Client: The target is a Tubulin/FtsZ GTPase domain-containing protein from a eukaryote, with this sequence: MREIVHIQAGQCGNQIGAKFWEVISDEHGIDPTGSYHGDSDLQLERINVYYNEATGNKYVPRAILVDLEPGTMDSVRSGPFGQIFRPDNFVFGECLRKHPPY

The starting design is a 69-residue minibinder: SAFERMVDASVERLAGYIRTRRDLRNVIIIVRDYYAFVARVAPEYDPDALRRLAERIAERLEERYRRNQ

The predicted pose of the binder on its target:
Amino acid sequence: MREIVHIQAGQCGNQIGAKFWEVISDEHGIDPTGSYHGDSDLQLERINVYYNEATGNKYVPRAILVDLEPGTMDSVRSGPFGQIFRPDNFVFGECLRKHPPY
Amino acid sequence: SAFERMVDASVERLAGYIRTRRDLRNVIIIVRDYYAFVARVAPEYDPDALRRLAERIAERLEERYRRNQ
Repeated sequence: MREIVHIQAGQCGNQIGAKFWEVISDEHGIDPTGSYHGDSDLQLERINVYYNEATGNKYVPRAILVDLEPGTMDSVRSGPFGQIFRPDNFVFGECLRKHPPY
Repeated sequence: SAFERMVDASVERLAGYIRTRRDLRNVIIIVRDYYAFVARVAPEYDPDALRRLAERIAERLEERYRRNQ
């Protein structure tokens, strides 16, 4: 079952990126500390696509697409999955709202 | 353009996570899945434009990987 995610008007790529990884982590049985607690071989097959395995049986997202606007990274790190991201795994892009791809 | 600036910024940052052919494949999957997610949650963006953005990033990452071998 796929979770439906609603994003408020005015949110930037940092917030979308944080939500993306929250959804992916829920789908793959990864909790906010990076630990796997799922019960599916299908989840295990896909974890290595999205995550690197780190010390202590922790899974760290391979990359996060986030916007470059100041001030929103603190909200990502303070959010429900903020601990799962290592600082060097943030990937900066342009804010989708201010710089649409079209 | 904003499209090309977004592609350039994404490629530059994502390339740092790619050491092997497997890394390249995994990062491209993540990029594609991310922009498919954006299309579902942010209806103000054209889904075809987001798909083109993801594919352009993937193409540039493959090109960069080949150059660095």

Where does it sit?

Consultant: Its first helix lies against target L65, D88, N89, V91 and L96. Its second covers F20, W21, V49, Y50 and R62, and the following loop reaches L96 through Y102. All structures and outcomes here are computed, not measured.

Client: Trial 1 changes the binder from L to W at position 14 and N to E at position 26. L14 touches target L65 and V91; N26 touches V49 and R62 and hydrogen-bonds to N48's backbone. Is binding unaffected?

Consultant: No, predicted binding drops sharply, and the variant cannot be placed reliably. Tryptophan may be too bulky here, but either replacement could be responsible.

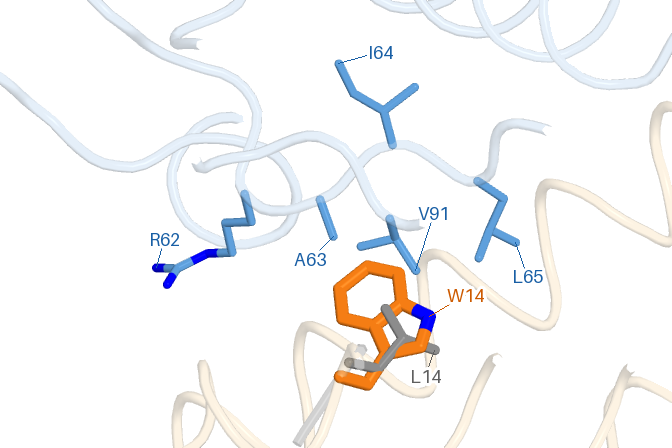
L to W at position 14, overlaid on the earlier pose near target L65 and V91, with the old side chain gray, the new orange and target residues blue. Here and below, any dashes link polar atoms that lie close in one sampled model; the description keeps to bonds found in a majority of the models.

Client: Trial 2 makes F to Y at position 3, M to L at position 6 and D to E at position 46. The originals respectively touch target P101, touch E94 and L96, and graze Y102. Is this an improvement?

Consultant: No, a predicted step backward. L6 keeps only L96, while Y3 and E46 find no lasting partner. The binder shifts and loses contacts with target F92, V91 and N89, suggesting that these conservative replacements unsettle its first helix.

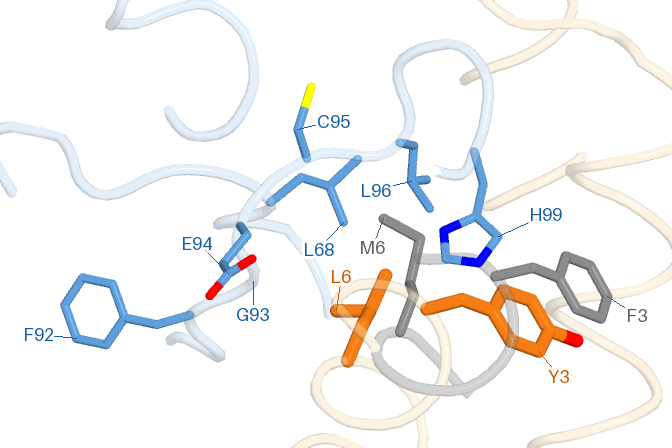
M to L at position 6 and F to Y at position 3, near target E94 and L96.

Client: Trial 3 makes R to L at position 5 and Y to D at position 45. R5 grazes target E94 and H99; Y45 touches L96 and P101 and hydrogen-bonds to the L96 and R97 backbone. Does binding improve?

Consultant: No, predicted binding declines steeply, with no dependable pose. Aspartate probably cannot replace a large ring against nonpolar neighbours.

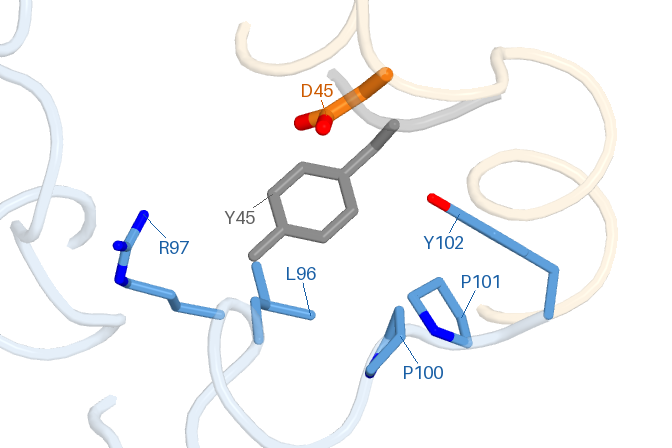
Y to D at position 45, overlaid on the earlier pose near target L96, R97 and P101.

Client: Trial 4 makes N to H at position 26, Y to F at position 34 and Y to W at position 45. Y34 touches target F20 and L65; N26 sits by R62, and Y45 by L96. How would you categorise it?

Consultant: Strongly affinity-reducing, by prediction, and no clear placement emerges. Both tyrosine sites stay aromatic, so their hydroxyls or exact shapes may matter, though histidine could also be responsible.

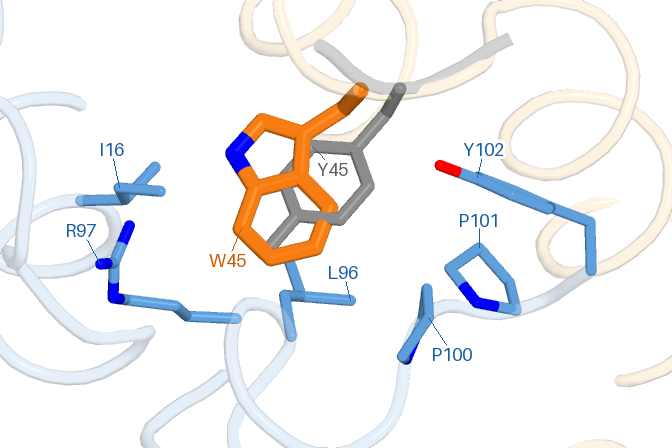
Y to W at position 45, overlaid on the earlier pose near target L96 and P101.

Client: Trial 5 makes L to I at position 50 and L to Y at position 53. Both leucines only brush target P101. Does this disrupt association?

Consultant: Yes, predicted association weakens and the pose becomes uncertain. Such marginal contacts don't explain it; the binder's third helix may pack differently.

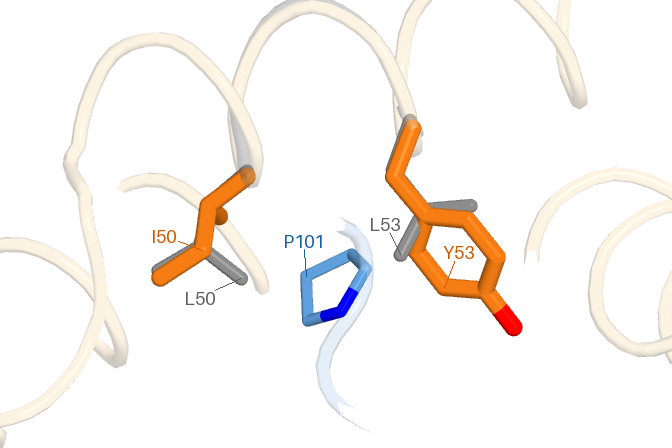
L to I at position 50 and L to Y at position 53, overlaid on the earlier pose near target P101.

Client: Trial 6 makes I to V at position 30, Y to F at position 34 and A to D at position 49. I30 touches target W21, Y50 and R62, Y34 touches F20 and L65, and A49 touches Y102. Does it bind more or less avidly?

Consultant: Less avidly, the predictions say. V30 loses R62, F34 trades L65 for G17, and D49 has no stable contact. The binder shifts, gaining backbone hydrogen bonds but pulling its L14 off target L65 and V91. Lost nonpolar packing may outweigh those gains.

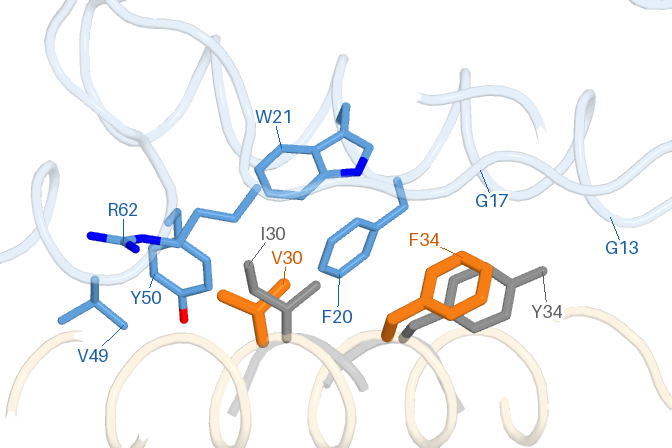
I to V at position 30 and Y to F at position 34, near target F20, W21 and Y50.

Client: Trial 7 makes S to R at position 10 and Y to R at position 17. S10 grazes target V91; Y17 touches A63, N89 and V91 and hydrogen-bonds to the D88 and N89 backbone. Does binding stay the same?

Consultant: No, predicted binding rises, making this the best design so far. R10 forms a salt bridge with target D67 and hydrogen-bonds to E94's backbone. R17 retains the D88 bond and N89 contact. Long, positive side chains plausibly suit these acidic surroundings, although their contributions aren't separated.

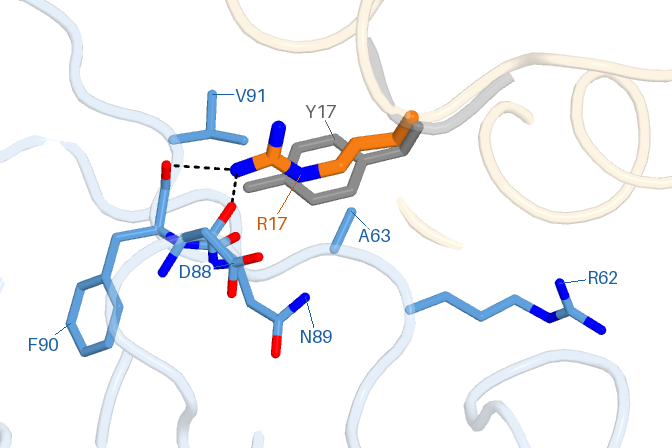
Y to R at position 17, near target D88, N89 and V91.

Client: With both arginines carried forward, trial 8 makes N to Q at position 26, Y to S at position 34 and Y to D at position 45. N26 still bonds to target N48, Y34 now also bonds to D67, and Y45 lies against L96 and R97. Is this an improvement?

Consultant: No, a large predicted step backward, without a trustworthy pose. Removing both rings probably strips away substantial packing.

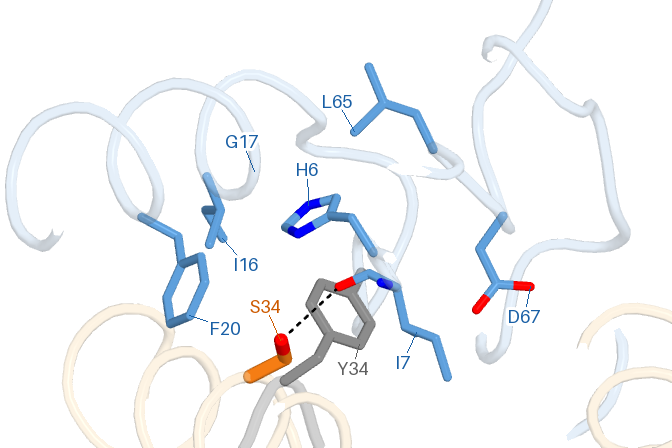
Y to S at position 34, near target F20, L65 and D67.

Client: Trial 9 makes R to N at position 17 and N to V at position 26. R17 contacts target D88 and N89; N26 contacts N48, V49 and R62. Is binding improved over the best design so far?

Consultant: No, predicted binding falls greatly and no position is convincing. Asparagine may be too short to reach D88, and branched valine may suit the helix poorly.

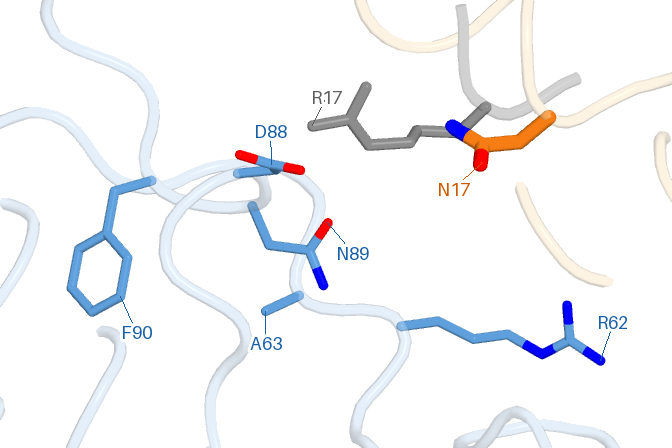
R to N at position 17, near target D88 and N89.

Client: Trial 10 makes D to E at position 23 and N to D at position 26. D23 forms a salt bridge with target R62, and N26 bonds to N48's backbone. Which category applies?

Consultant: Strongly affinity-reducing in the prediction, with the pose unresolved. Extra negative charge near R62 seems insufficient: the longer glutamate may misalign the bridge, and aspartate lacks asparagine's hydrogen-bond donor.

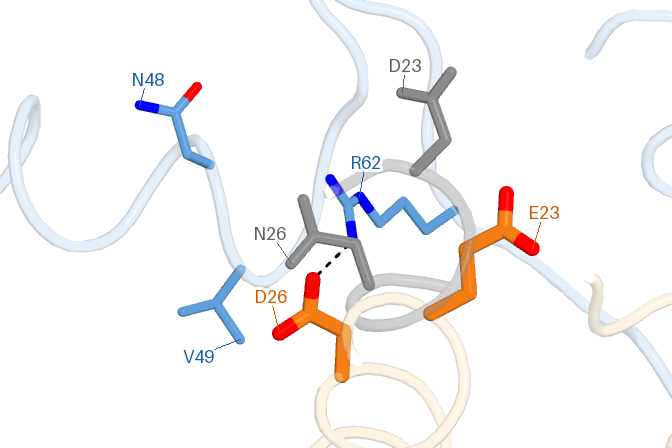
D to E at position 23 and N to D at position 26, near target N48 and R62.

Client: Trial 11 makes R to Q at position 17, Y to E at position 34 and E to Q at position 44. R17 bonds to target D88, Y34 contacts F20, L65 and D67, and E44 now contacts A9 and G10. Is association disrupted?

Consultant: Yes, severely, according to the predictions, and no reliable pose remains. Glutamate would put a charge among nonpolar residues and near acidic D67, a likely contributor.

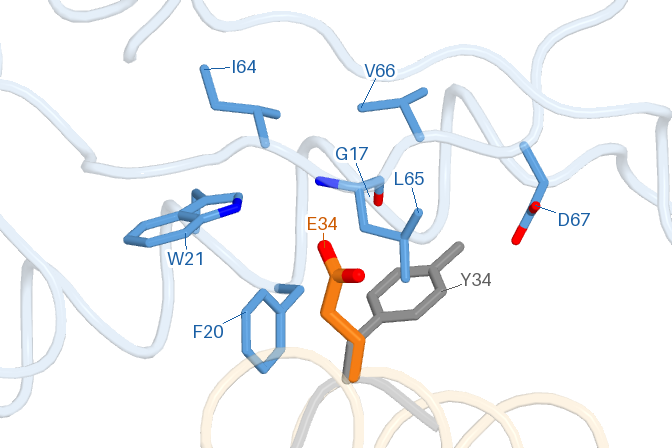
Y to E at position 34, overlaid on the earlier pose near target F20, L65 and D67.

Client: Trial 12 makes D to F at position 33, E to Y at position 44 and A to F at position 49. D33 touches target F20 and bonds to Y50, E44 bonds to G10's backbone, and A49 touches P101. More avid or less?

Consultant: Much less avid, as modelled. F33 touches target F20, I24 and Y50, F49 keeps P101, and Y44 makes no consistent contact. The added rings apparently cannot compensate for the lost hydrogen bonds.

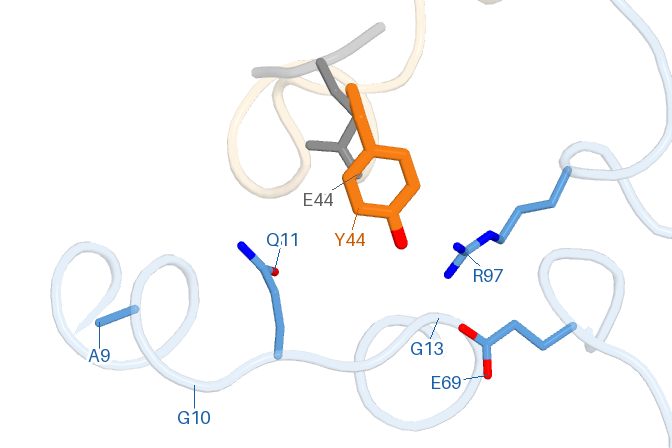
E to Y at position 44, near target A9, G10 and R97.

Client: Trial 13 makes L to A at position 14 and N to F at position 26. L14 touches target V91; N26 contacts N48, V49 and R62. Is binding unchanged?

Consultant: No, predicted binding drops. A14 loses V91, and F26 touches the same neighbours without the hydrogen bond. The binder shifts, breaking its R10 bond to target E94. Shrinking one side chain while enlarging another may tilt it.

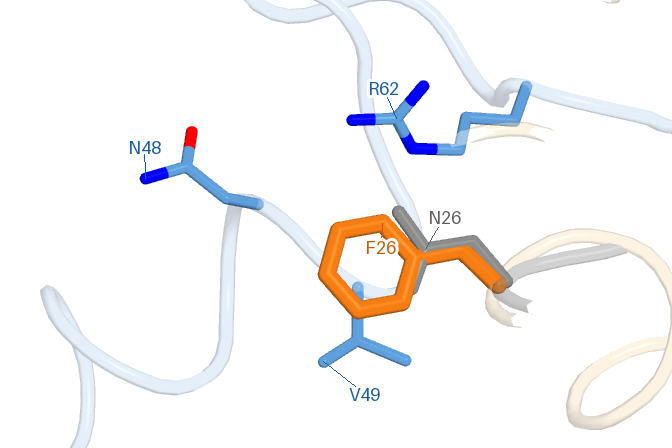
N to F at position 26, near target N48, V49 and R62.

Client: Trial 14 makes F to L at position 3 and V to M at position 27. F3 touches target P101, while V27 has no regular partner. Does it improve on the best design so far?

Consultant: Yes, a large predicted improvement, and both replacements carry forward. L3 leaves P101, but M27 reaches target A63, and binder Y45 gains a hydrogen bond to L68's backbone. Flexible methionine may fill space that valine cannot, though neither replacement is tested alone.

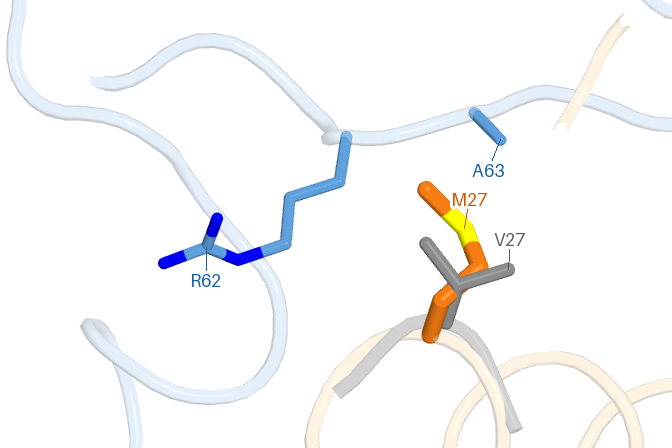
V to M at position 27, near target R62 and A63.

Client: Trial 15 makes Y to L at position 35 and Y to F at position 45. Y35 now touches target L65 and bonds to D67; Y45 touches L68 and L96 and bonds to L68's backbone. Does binding improve?

Consultant: No, predicted binding declines sharply. L35 merely grazes L96, and F45 touches L96 and R97 without hydrogen bonding. Binder Y34 also loses its D67 bond, suggesting that the tyrosine hydroxyls support a shared network.

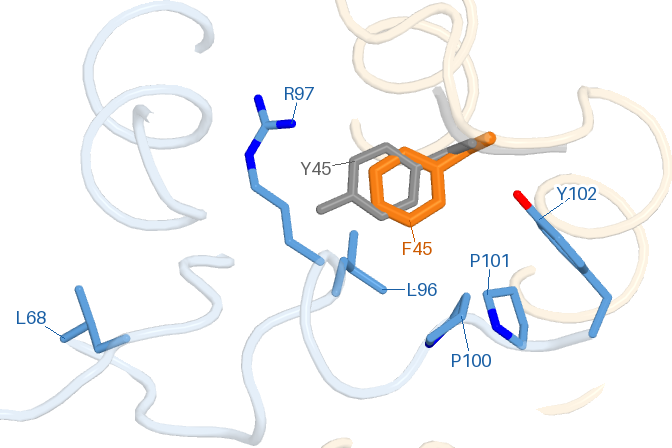
Y to F at position 45, near target L68, L96 and R97.

Client: Trial 16 makes V to A at position 7, N to A at position 26 and V to A at position 38. V7 has no persistent contact, N26 contacts target N48, V49 and R62, and V38 touches L68. How would you categorise it?

Consultant: Affinity-enhancing, by prediction, so all three are kept. A7 remains out of contact, A38 brushes I16 and L68, and A26 retains V49 and R62 without the N48 bond. That bond therefore looks dispensable, which weakens it as an explanation for earlier losses. Small, helix-favouring alanines may permit a closer fit.

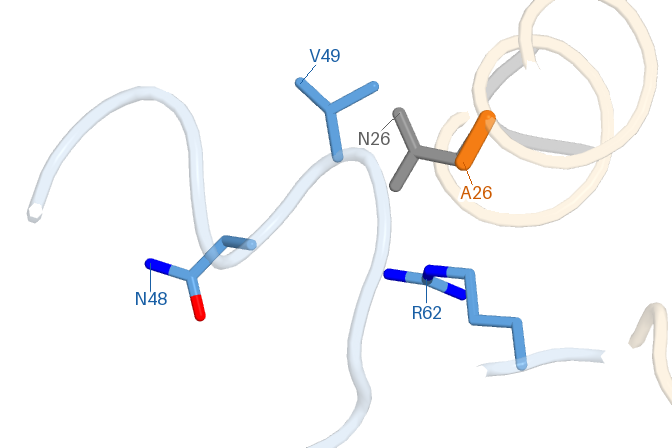
N to A at position 26, near target N48, V49 and R62.

Client: Which design is best overall?

Consultant: That one, predicted with a confident interface to bind far better than the start: SALERMADARVERLAGRIRTRRDLRAMIIIVRDYYAFAARVAPEYDPDALRRLAERIAERLEERYRRNQ

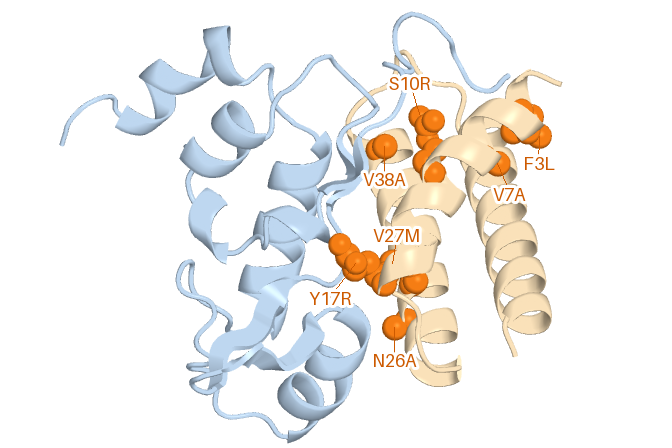
The final complex, with the target pale blue, the binder pale orange and side chains that differ from the start as orange spheres.

Client: What does this target want from a binder?

Consultant: The predictions favor a nonpolar core with well-placed polar links. Binder I30, Y34 and F37 cover the patch around target F20 and W21, L14 meets V91, and methionine at position 27 reaches A63. Tyrosines at positions 34, 35 and 45 combine packing with hydrogen bonds to target D67 and the L68 and R97 backbone.

They also favor arginines at binder positions 10 and 17, facing target D67 and D88, and acids at positions 23, 33 and 44, facing R62, Y50 and R97. Position 26 appears to suit alanine.

They disfavor removing those tyrosines, shortening R17, resizing L14, or putting bulky, branched or acidic side chains at position 26. Every trial combines replacements, so each individual preference remains an inference.